# Substitutions in a minibinder against 14-3-3 protein beta/alpha-B

Target, 14-3-3 protein beta/alpha-B: MDKSELVQKAKLSEQAERYDDMAASMKAVTELGAELSNEERNLLSVAYKNVVGARRSSWRVISSIEQKTEGNDKRQQMAREYREKVETELQDICKDVLDLLDRFLVPNATPPESKVFYLKMKGDYYRYLSEVASGDSKQETVANSQQAYQEAFEISKSEMQPTHPIRLGLALNFSVFYYEILNSPDKACSLAKSAFDEAIAELDTLNEESYKDSTLIMQLLRDNLTLWTSETQGEEADNVEGDN

Starting binder: RELVFLSDLDDEEAYELFFELMVDAYRRYPDGFFSALYGVFGLDPEDYHRRRFGGRDSFEDFQRRLQERLEQ

Folding the sequences together gives this model.
């Protein structure tokens, strides 16, 4: 099947909500070895986000049930075994994406925007692995996520305007990584605040459509920053009561 | 240009603004449900919704409401 037929199949699969088929088609397109067009990149990203998203959602539900059945060995064992099954599927999906990123997508990326997008994606899928990892495996996936995000971040700051939606989206996900994965609220807030402030300073130069795109992501950055500041202020108030 | 930020609103108003922002973004990028946000910007609105509004509704309910609005 040639590239145009694979891309057409991916589009049909999307409309039919058959995301496993969509991902398989776009994986095959990627493995042909040419740099993806923006359309092909978008199809690949959508396909795998849906495929992995289904497992992430299932994993959270089953993990919650497993925790709530402590003290009932039979029911907890069933939940654990099913969580492990979904966890294995999630890990295999992430490894497929990361393999495509390492072998084709990152090395073939020519524009800085594409390289930032794919390195962010690498950070995202290592972050998903980190959500379910433990022990030495978690240390490794966390380090790989951080390294990918950090490289994307440095390129985005040197090559893209502060208002660029991909640069802003990277800052959003990297700040979430610091907050949720590294448990580093100060770094998460600092990163989100810097990205927001830098974007607001240049926002008046955008046309109406670019303004709406950039402000969409800025809304999420600011909302996270406000929420995270409130949560850490509550902790500081508790600690102050402990003095003397 | 003046911005109304989610962080300046109560939880009900923030949820409704987030919904309207998603409707507007989808209309700007009509190539499938959420495909534009994932594919163009690499955003994950499901993760944001879960963290911010997960206690209010499921993302599946949010998507259904969004799809119904877009079909009008």
């Amino acid at each position: 099947m040639d590239k145009s037929e694979l891309v057409q199949k991916a589009k049909l699969s999307e409309q039919a909500e058959r995301y496993d088929d969509m991902a398989a088609s776009m994986k095959a397109v990627t493995e042909l070895g040419a740099e993806l067009s923006n359309e092909e990149r978008n199809l690949l990203s959508v396909a795998y986000k849906n495929v992995v998203g289904a497992r992430r959602s299932s994993w959270r539900v089953i993990s919650s049930i497993e925790q709530k059945t402590e003290g009932n060995d039979k029911r907890q064992q069933m939940a654990r075994e099913y969580r492990e099954k979904v966890e294995t599927e999630l890990q295999d999906i992430c490894k497929d994406v990361l393999d495509l990123l390492d072998r084709f997508l990152v090395p073939n990326a020519t524009p800085p925007e594409s390289k930032v997008f794919y390195l962010k994606m690498k950070g995202d899928y290592y972050r998903y692995l980190s959500e379910v990892a433990s022990g030495d495996s978690k240390q490794e996936t966390v380090a790989n996520s951080q390294q990918a995000y950090q490289e994307a971040f440095e390129i985005s700051k040197s090559e893209m305007q502060p208002t660029h939606p991909i640069r802003l989206g990277l800052a959003l996900n990297f700040s979430v990584f610091y907050y949720e994965i590294l448990n580093s609220p100060d770094k998460a807030c600092s990163l989100a605040k810097s990205a927001f402030d830098e974007a607001i300073a240049e926002l008046d130069t955008l046309n109406e459509e670019s303004y709406k795109d950039s402000t969409l992501i800025m809304q999420l950055l600011r909302d996270n920053l406000t929420l995270w500041t409130s949560e850490t202020q509550g902790e500081e108030a508790d600690n102050v009561e402990g003095d003397n | 240009r003046e911005l109304v930020f989610l962080s300046d609103l109560d939880d009900e108003e923030a949820y409704e603004l987030f919904f309207e922002l998603m409707v507007d973004a989808y209309r700007r990028y009509p190539d499938g449900f959420f495909s534009a946000l994932y594919g163009v910007f690499g955003l994950d609105p499901e993760d944001y919704h879960r963290r911010r509004f997960g206690g209010r509704d499921s993302f599946e309910d949010f998507q259904r409401r969004l799809q119904e609005r877009l079909e009008q």

All structures and binding effects described here are computational predictions rather than laboratory measurements.

## R28N/F41Q

R28N/F41Q is likely a large setback. In the parent, here the starting binder, R28 forms a salt bridge with target D213, and F41 lies against target P165, D213 and I217. The mutant has no reliable pose, plausibly because it gives up both a charge pair and a hydrophobic anchor.

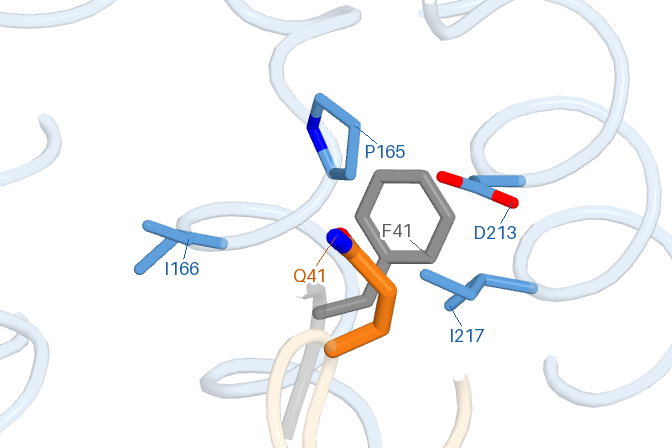
F41Q near target P165, D213 and I217, with the old side chain gray, the new one orange and target residues blue. These views use one predicted model apiece and draw its polar contacts as dashes; the text follows the consensus of the predictions, so the two can differ.

## Y38F/R51Q/R52K

Following Y38F/R51Q/R52K, predicted binding falls sharply. The parent's Y38 rests on target V46 and K49, while R51 and R52 pair with target E180 and D223. Glutamine lacks arginine's charge and lysine has less reach, but without a dependable pose the cause remains open.

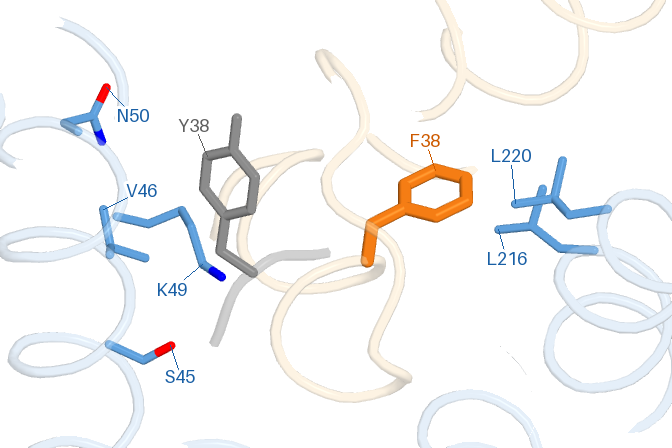
Y38F overlaid on the parent's pose, near target V46 and K49.

## G39A/Y48W

G39A/Y48W marks a major predicted regression from the parent. The backbone of binder G39 hydrogen-bonds to target R41; binder Y48 contacts target L220 and hydrogen-bonds to target D223. Tryptophan is bulkier and lacks the hydroxyl, which may explain why no convincing complex emerges.

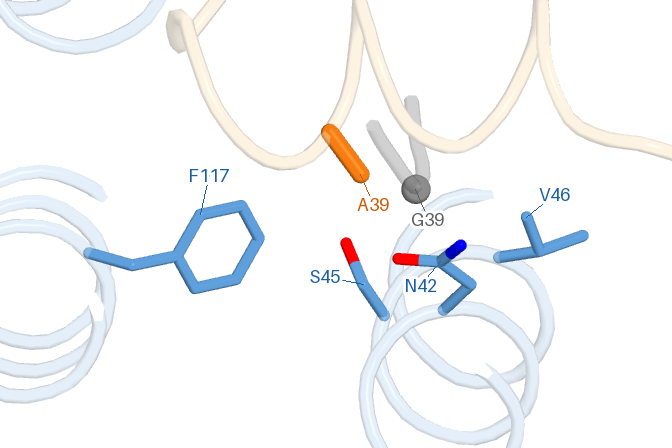
G39A overlaid on the parent's pose, near target N42, S45 and V46.

## L21D/D31P

The L21D/D31P mutant is predicted to be a worse binder than the parent. Binder L21 touches target L216 and Q219, whereas aspartate keeps only L216, probably a poor neighbor for a charge. Binder position 31 has no lasting contact before or after.

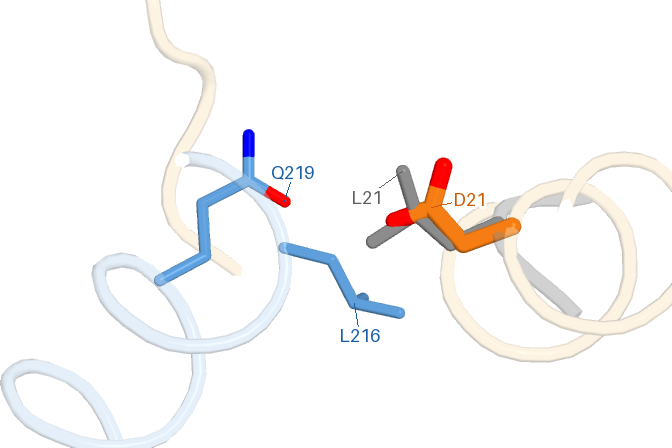
L21D beside target L216 and Q219.

## R28A/Y38F

When R28A/Y38F is introduced, the modelled complex is weaker. Binder A28 loses arginine's contacts with target E209, K212 and D213, and binder F38 leaves target V46 and only grazes K49. Either loss could account for the decline.

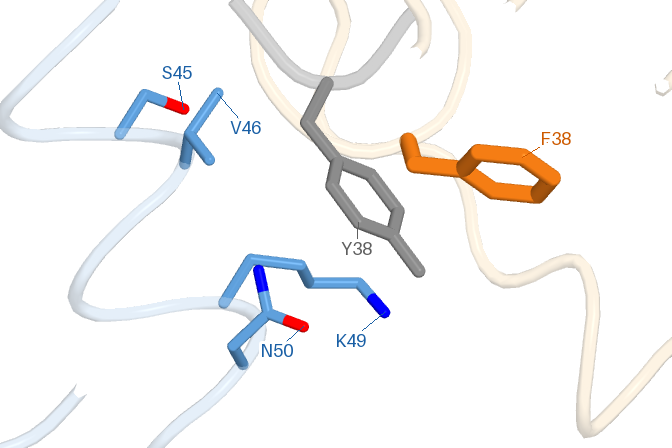
Y38F near target V46 and K49.

## L3I/F33R/V40F

L3I/F33R/V40F is likely an improvement, and becomes the parent. Binder I3, in a loop, keeps target T215 and trades Y211 for Q219. Binder R33 brushes target E14, and F40 settles against target N42, which valine scarcely reached. The added packing may help, though no substitution is tested alone.

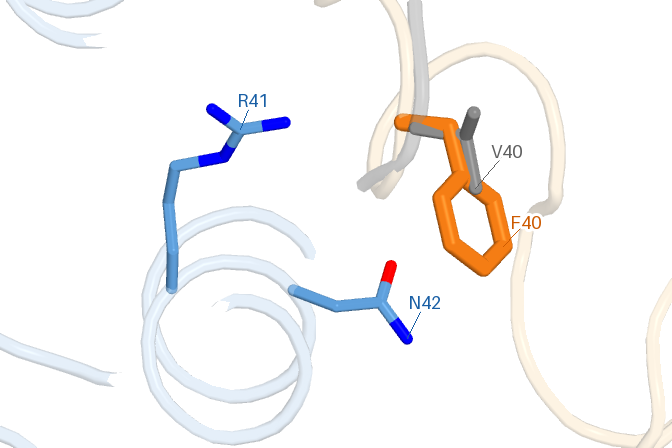
V40F beside target R41 and N42.

## Y38V/D44I

Following Y38V/D44I, predicted binding is greatly reduced. The parent's Y38 leans on target K49, and its loop residue D44 forms salt bridges with target K49 and R56. The mutant cannot be placed reliably; isoleucine presumably suits this basic patch poorly.

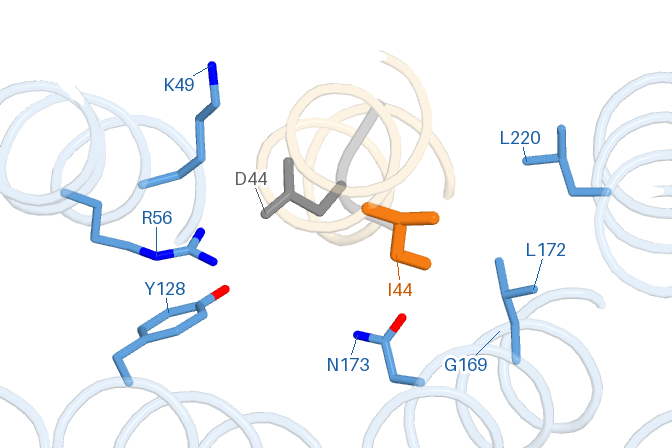
D44I near target K49 and R56.

## F34L/R52K

F34L/R52K represents a steep predicted step down from the parent. Binder F34 contacts target N42, and binder R52, in helix 3, pairs with target D223. Both replacements are conservative, yet the pose becomes uncertain, and the contacts do not reveal why.

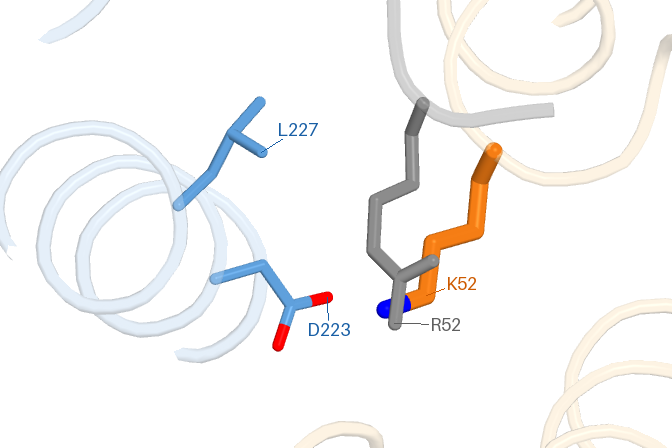
R52K beside target D223 and L227.

## M22P/D44E/E46K

The M22P/D44E/E46K mutant is expected to bind far worse than the parent, and has no trustworthy pose. The parent's M22 touches target L216, while D44 and E46 both pair with target K49. Proline may disrupt helix 1, and the new lysine may repel target K49, so these could mask any effect of D44E.

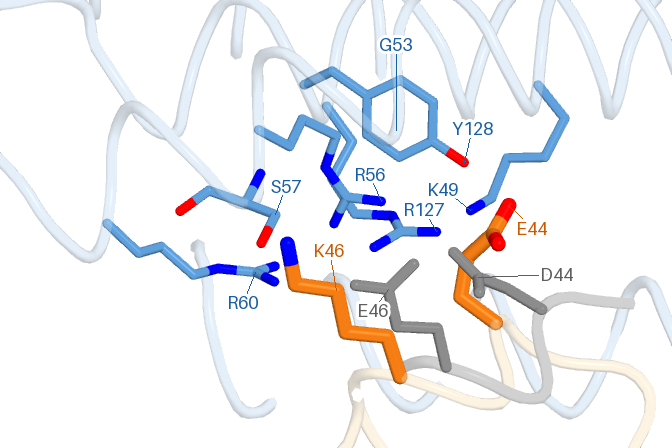
D44E/E46K overlaid on the parent's pose, near target K49, R56 and R60.

## Y38Q/L43I

When Y38Q/L43I is introduced, the modelled complex is tighter, and this mutant becomes the parent. Binder Q38 preserves the contact with target K49. Binder I43 nestles against target G169, L172 and I217, a surface leucine only skimmed, suggesting that its branched shape fits better. Binder L37 also gains target I217.

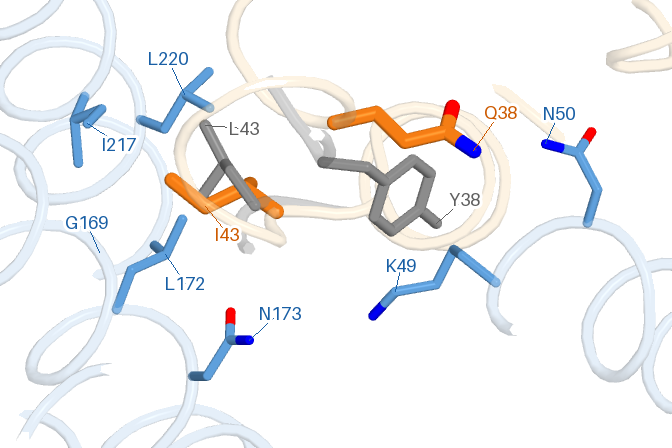
Y38Q/L43I near target K49, G169, L172 and I217.

## S7Y/F34M/G42T

S7Y/F34M/G42T is likely a severe setback. In the parent's loops, S7 hydrogen-bonds to target R222, F34 now contacts target E14, Y19, V46 and N50, and the G42 backbone bonds to target K120 and N173. The mutant finds no credible pose, perhaps because larger residues crowd binder positions 7 and 42.

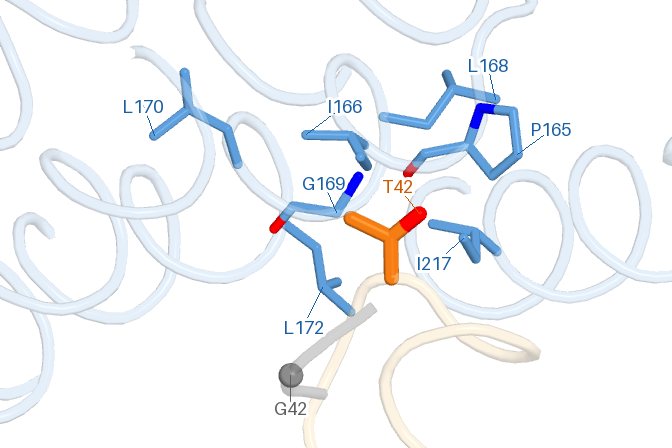
G42T overlaid on the parent's pose, near target P165, I166 and G169.

## D8S/F34Y/L37A

Following D8S/F34Y/L37A, predicted binding is reduced. Binder S8 loses the salt bridge to target R222, and Y34 retains only target V46. Binder A37, in helix 2, seems too short to cover target L216 and I217 as leucine does.

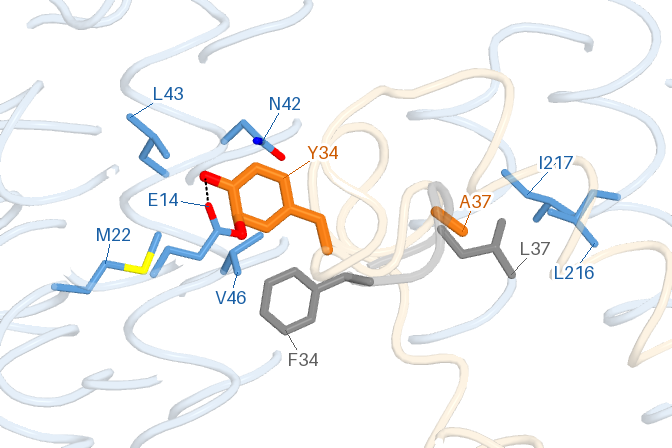
F34Y/L37A near target V46, L216 and I217.

## F5V/D31E

F5V/D31E ranks far below the parent in predicted binding. Binder F5 spans target F196, Q219 and R222, but the smaller valine reaches only R222, and binder D8 loses its salt bridge there. Binder E31 approaches target E39, probably adding repulsion.

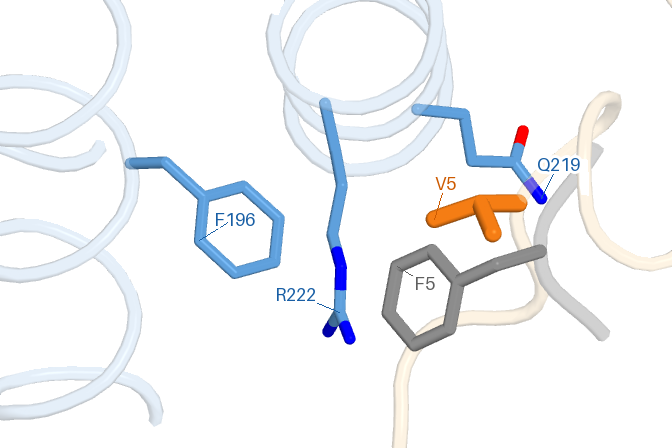
F5V beside target F196, Q219 and R222.

## V4F/A25E/L37Q

The V4F/A25E/L37Q mutant is predicted to be a much poorer binder than the parent. Binder F4 keeps the backbone hydrogen bond to target Q219. However, binder E25 brings negative charge near target D213, and Q37 abandons target L216 and I217. Both repulsion and lost hydrophobic packing are plausible causes.

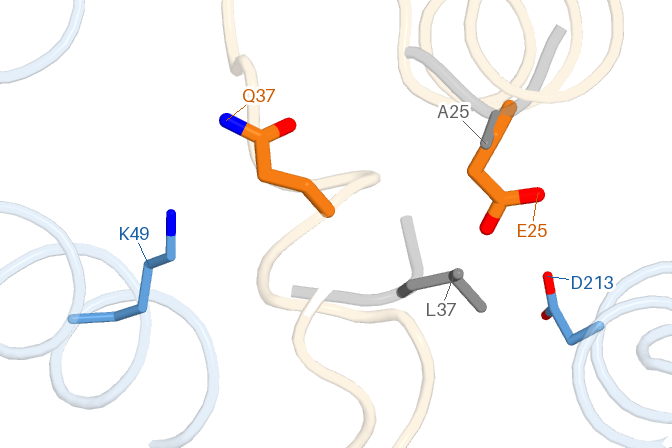
A25E/L37Q near target K49 and D213, with the parent overlaid on the new pose.

## D31R/G32Y/G39A

When D31R/G32Y/G39A is introduced, the modelled complex is much tighter, and the mutant becomes the parent. Binder R31 forms a salt bridge with target E14, where aspartate only grazed target Q15. Binder Y32 covers target E14, N42, L43 and V46, where glycine made no stable contact, and binder A39 rests on target N42.

The loop's new charge pair and aromatic surface probably contribute, though the credit cannot be divided. G39A also appears in the much weaker G39A/Y48W mutant, so its company evidently matters.

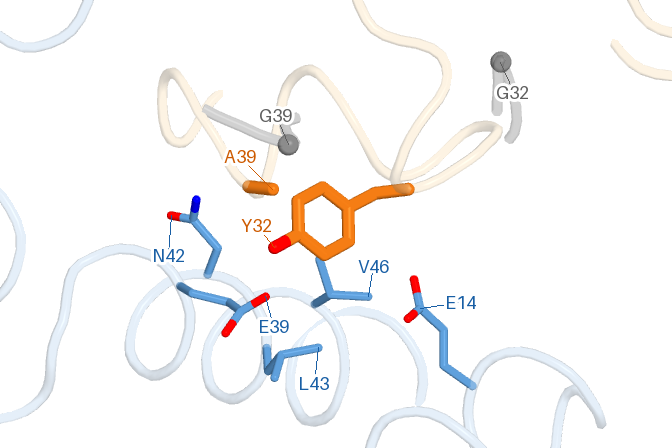
G32Y/G39A near target E14, N42, L43 and V46, with the previous parent overlaid on the new pose.

## Q38L/F41L/Y48L

Q38L/F41L/Y48L is likely a large setback. The parent's Q38 hydrogen-bonds to target S45, F41 lies on target P165, D213 and I217, and Y48 engages target L220 and D223. The binder shifts to a different pose in which the three leucines make almost no contact, suggesting that hydrophobicity alone is insufficient.

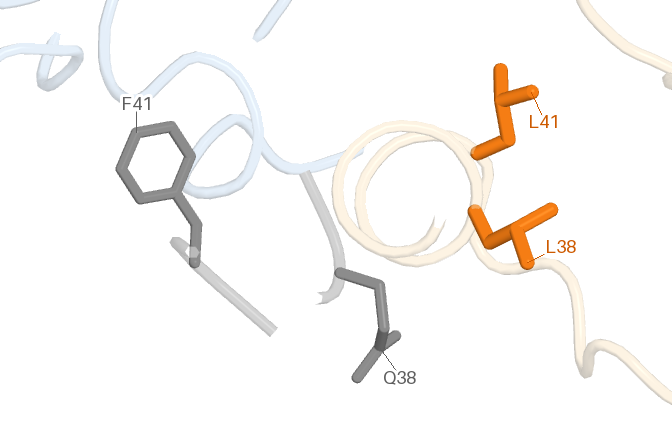
Q38L/F41L with the parent overlaid on the new pose, and no target residue close enough to draw.

## Y32G/I43F/Y48F

Following Y32G/I43F/Y48F, predicted binding drops steeply. Binder G32 surrenders nearly all of tyrosine's contacts, and F43 moves from target G169, L172 and I217 to L216 and L220. Binder F48 still touches target L220 and D223 but cannot make the hydroxyl's hydrogen bond. All three losses may contribute.

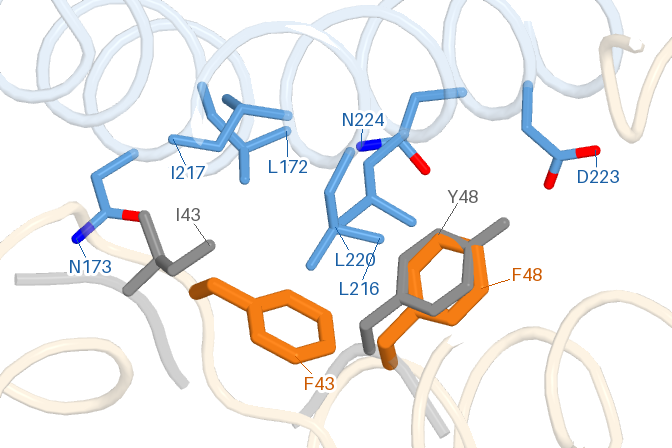
I43F/Y48F near target L172, L216, L220 and D223.

## S35A/L37I

S35A/L37I is a large predicted regression from the parent. Binder A35 keeps target V46 but loses serine's hydrogen bond to target N50, while I37 still touches target L216. Binder L6 and L21 also lose contact with target Q219. These modest changes only partly explain so large a decline.

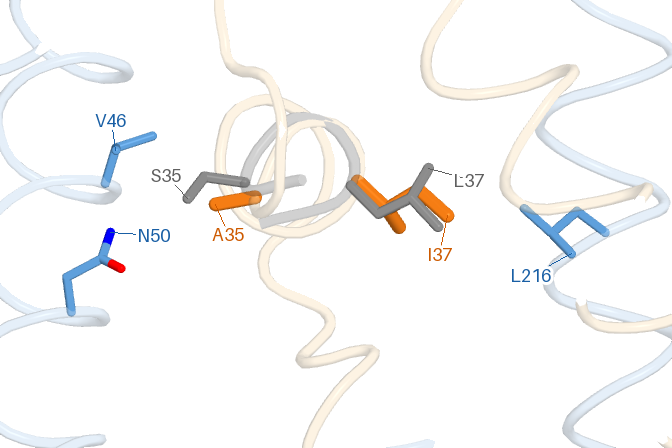
S35A/L37I near target V46, N50 and L216.

## What the predictions favor

The best design is the D31R/G32Y/G39A mutant, which also carries L3I/F33R/V40F and Y38Q/L43I. It has a confidently modelled interface and is predicted to bind far better than the starting binder.

Final binder: REIVFLSDLDDEEAYELFFELMVDAYRRYPRYRFSALQAFFGIDPEDYHRRRFGGRDSFEDFQRRLQERLEQ

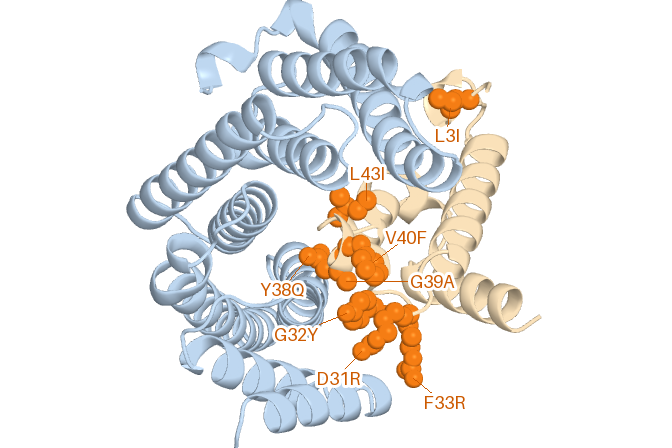
The final complex, with the target pale blue, the binder pale orange and side chains that differ from the start as orange spheres.

Because substitutions are tested in groups, each positional preference is an inference. The predictions favor hydrophobic side chains of the right shape: binder F5 on target F196, L21 and L37 on target L216, F41 on target P165 and I217, and I43 on target G169 and L172. Binder Y32 adds a broad aromatic surface over target N42, L43 and V46.

They also favor complementary charges. Binder arginines 28, 31, 33, 51 and 52 meet target D213, E14, E17, E180 and D223, respectively. Binder D8 meets target R222, and D44 and D47 face the basic patch around target K49 and R56. Polar groups appear useful at binder S35, Q38 and Y48, which hydrogen-bond to target N50, S45 and D223, as does glycine at binder position 42, whose backbone bonds to target K120.

The predictions argue against shrinking the hydrophobic anchors, removing those polar groups, placing proline within helix 1, or bringing acidic residues near target D213 and E39. Even conservative substitutions such as R52K and L37I appear only in mutants predicted to bind far worse, so chemical similarity should not be assumed to preserve the fit.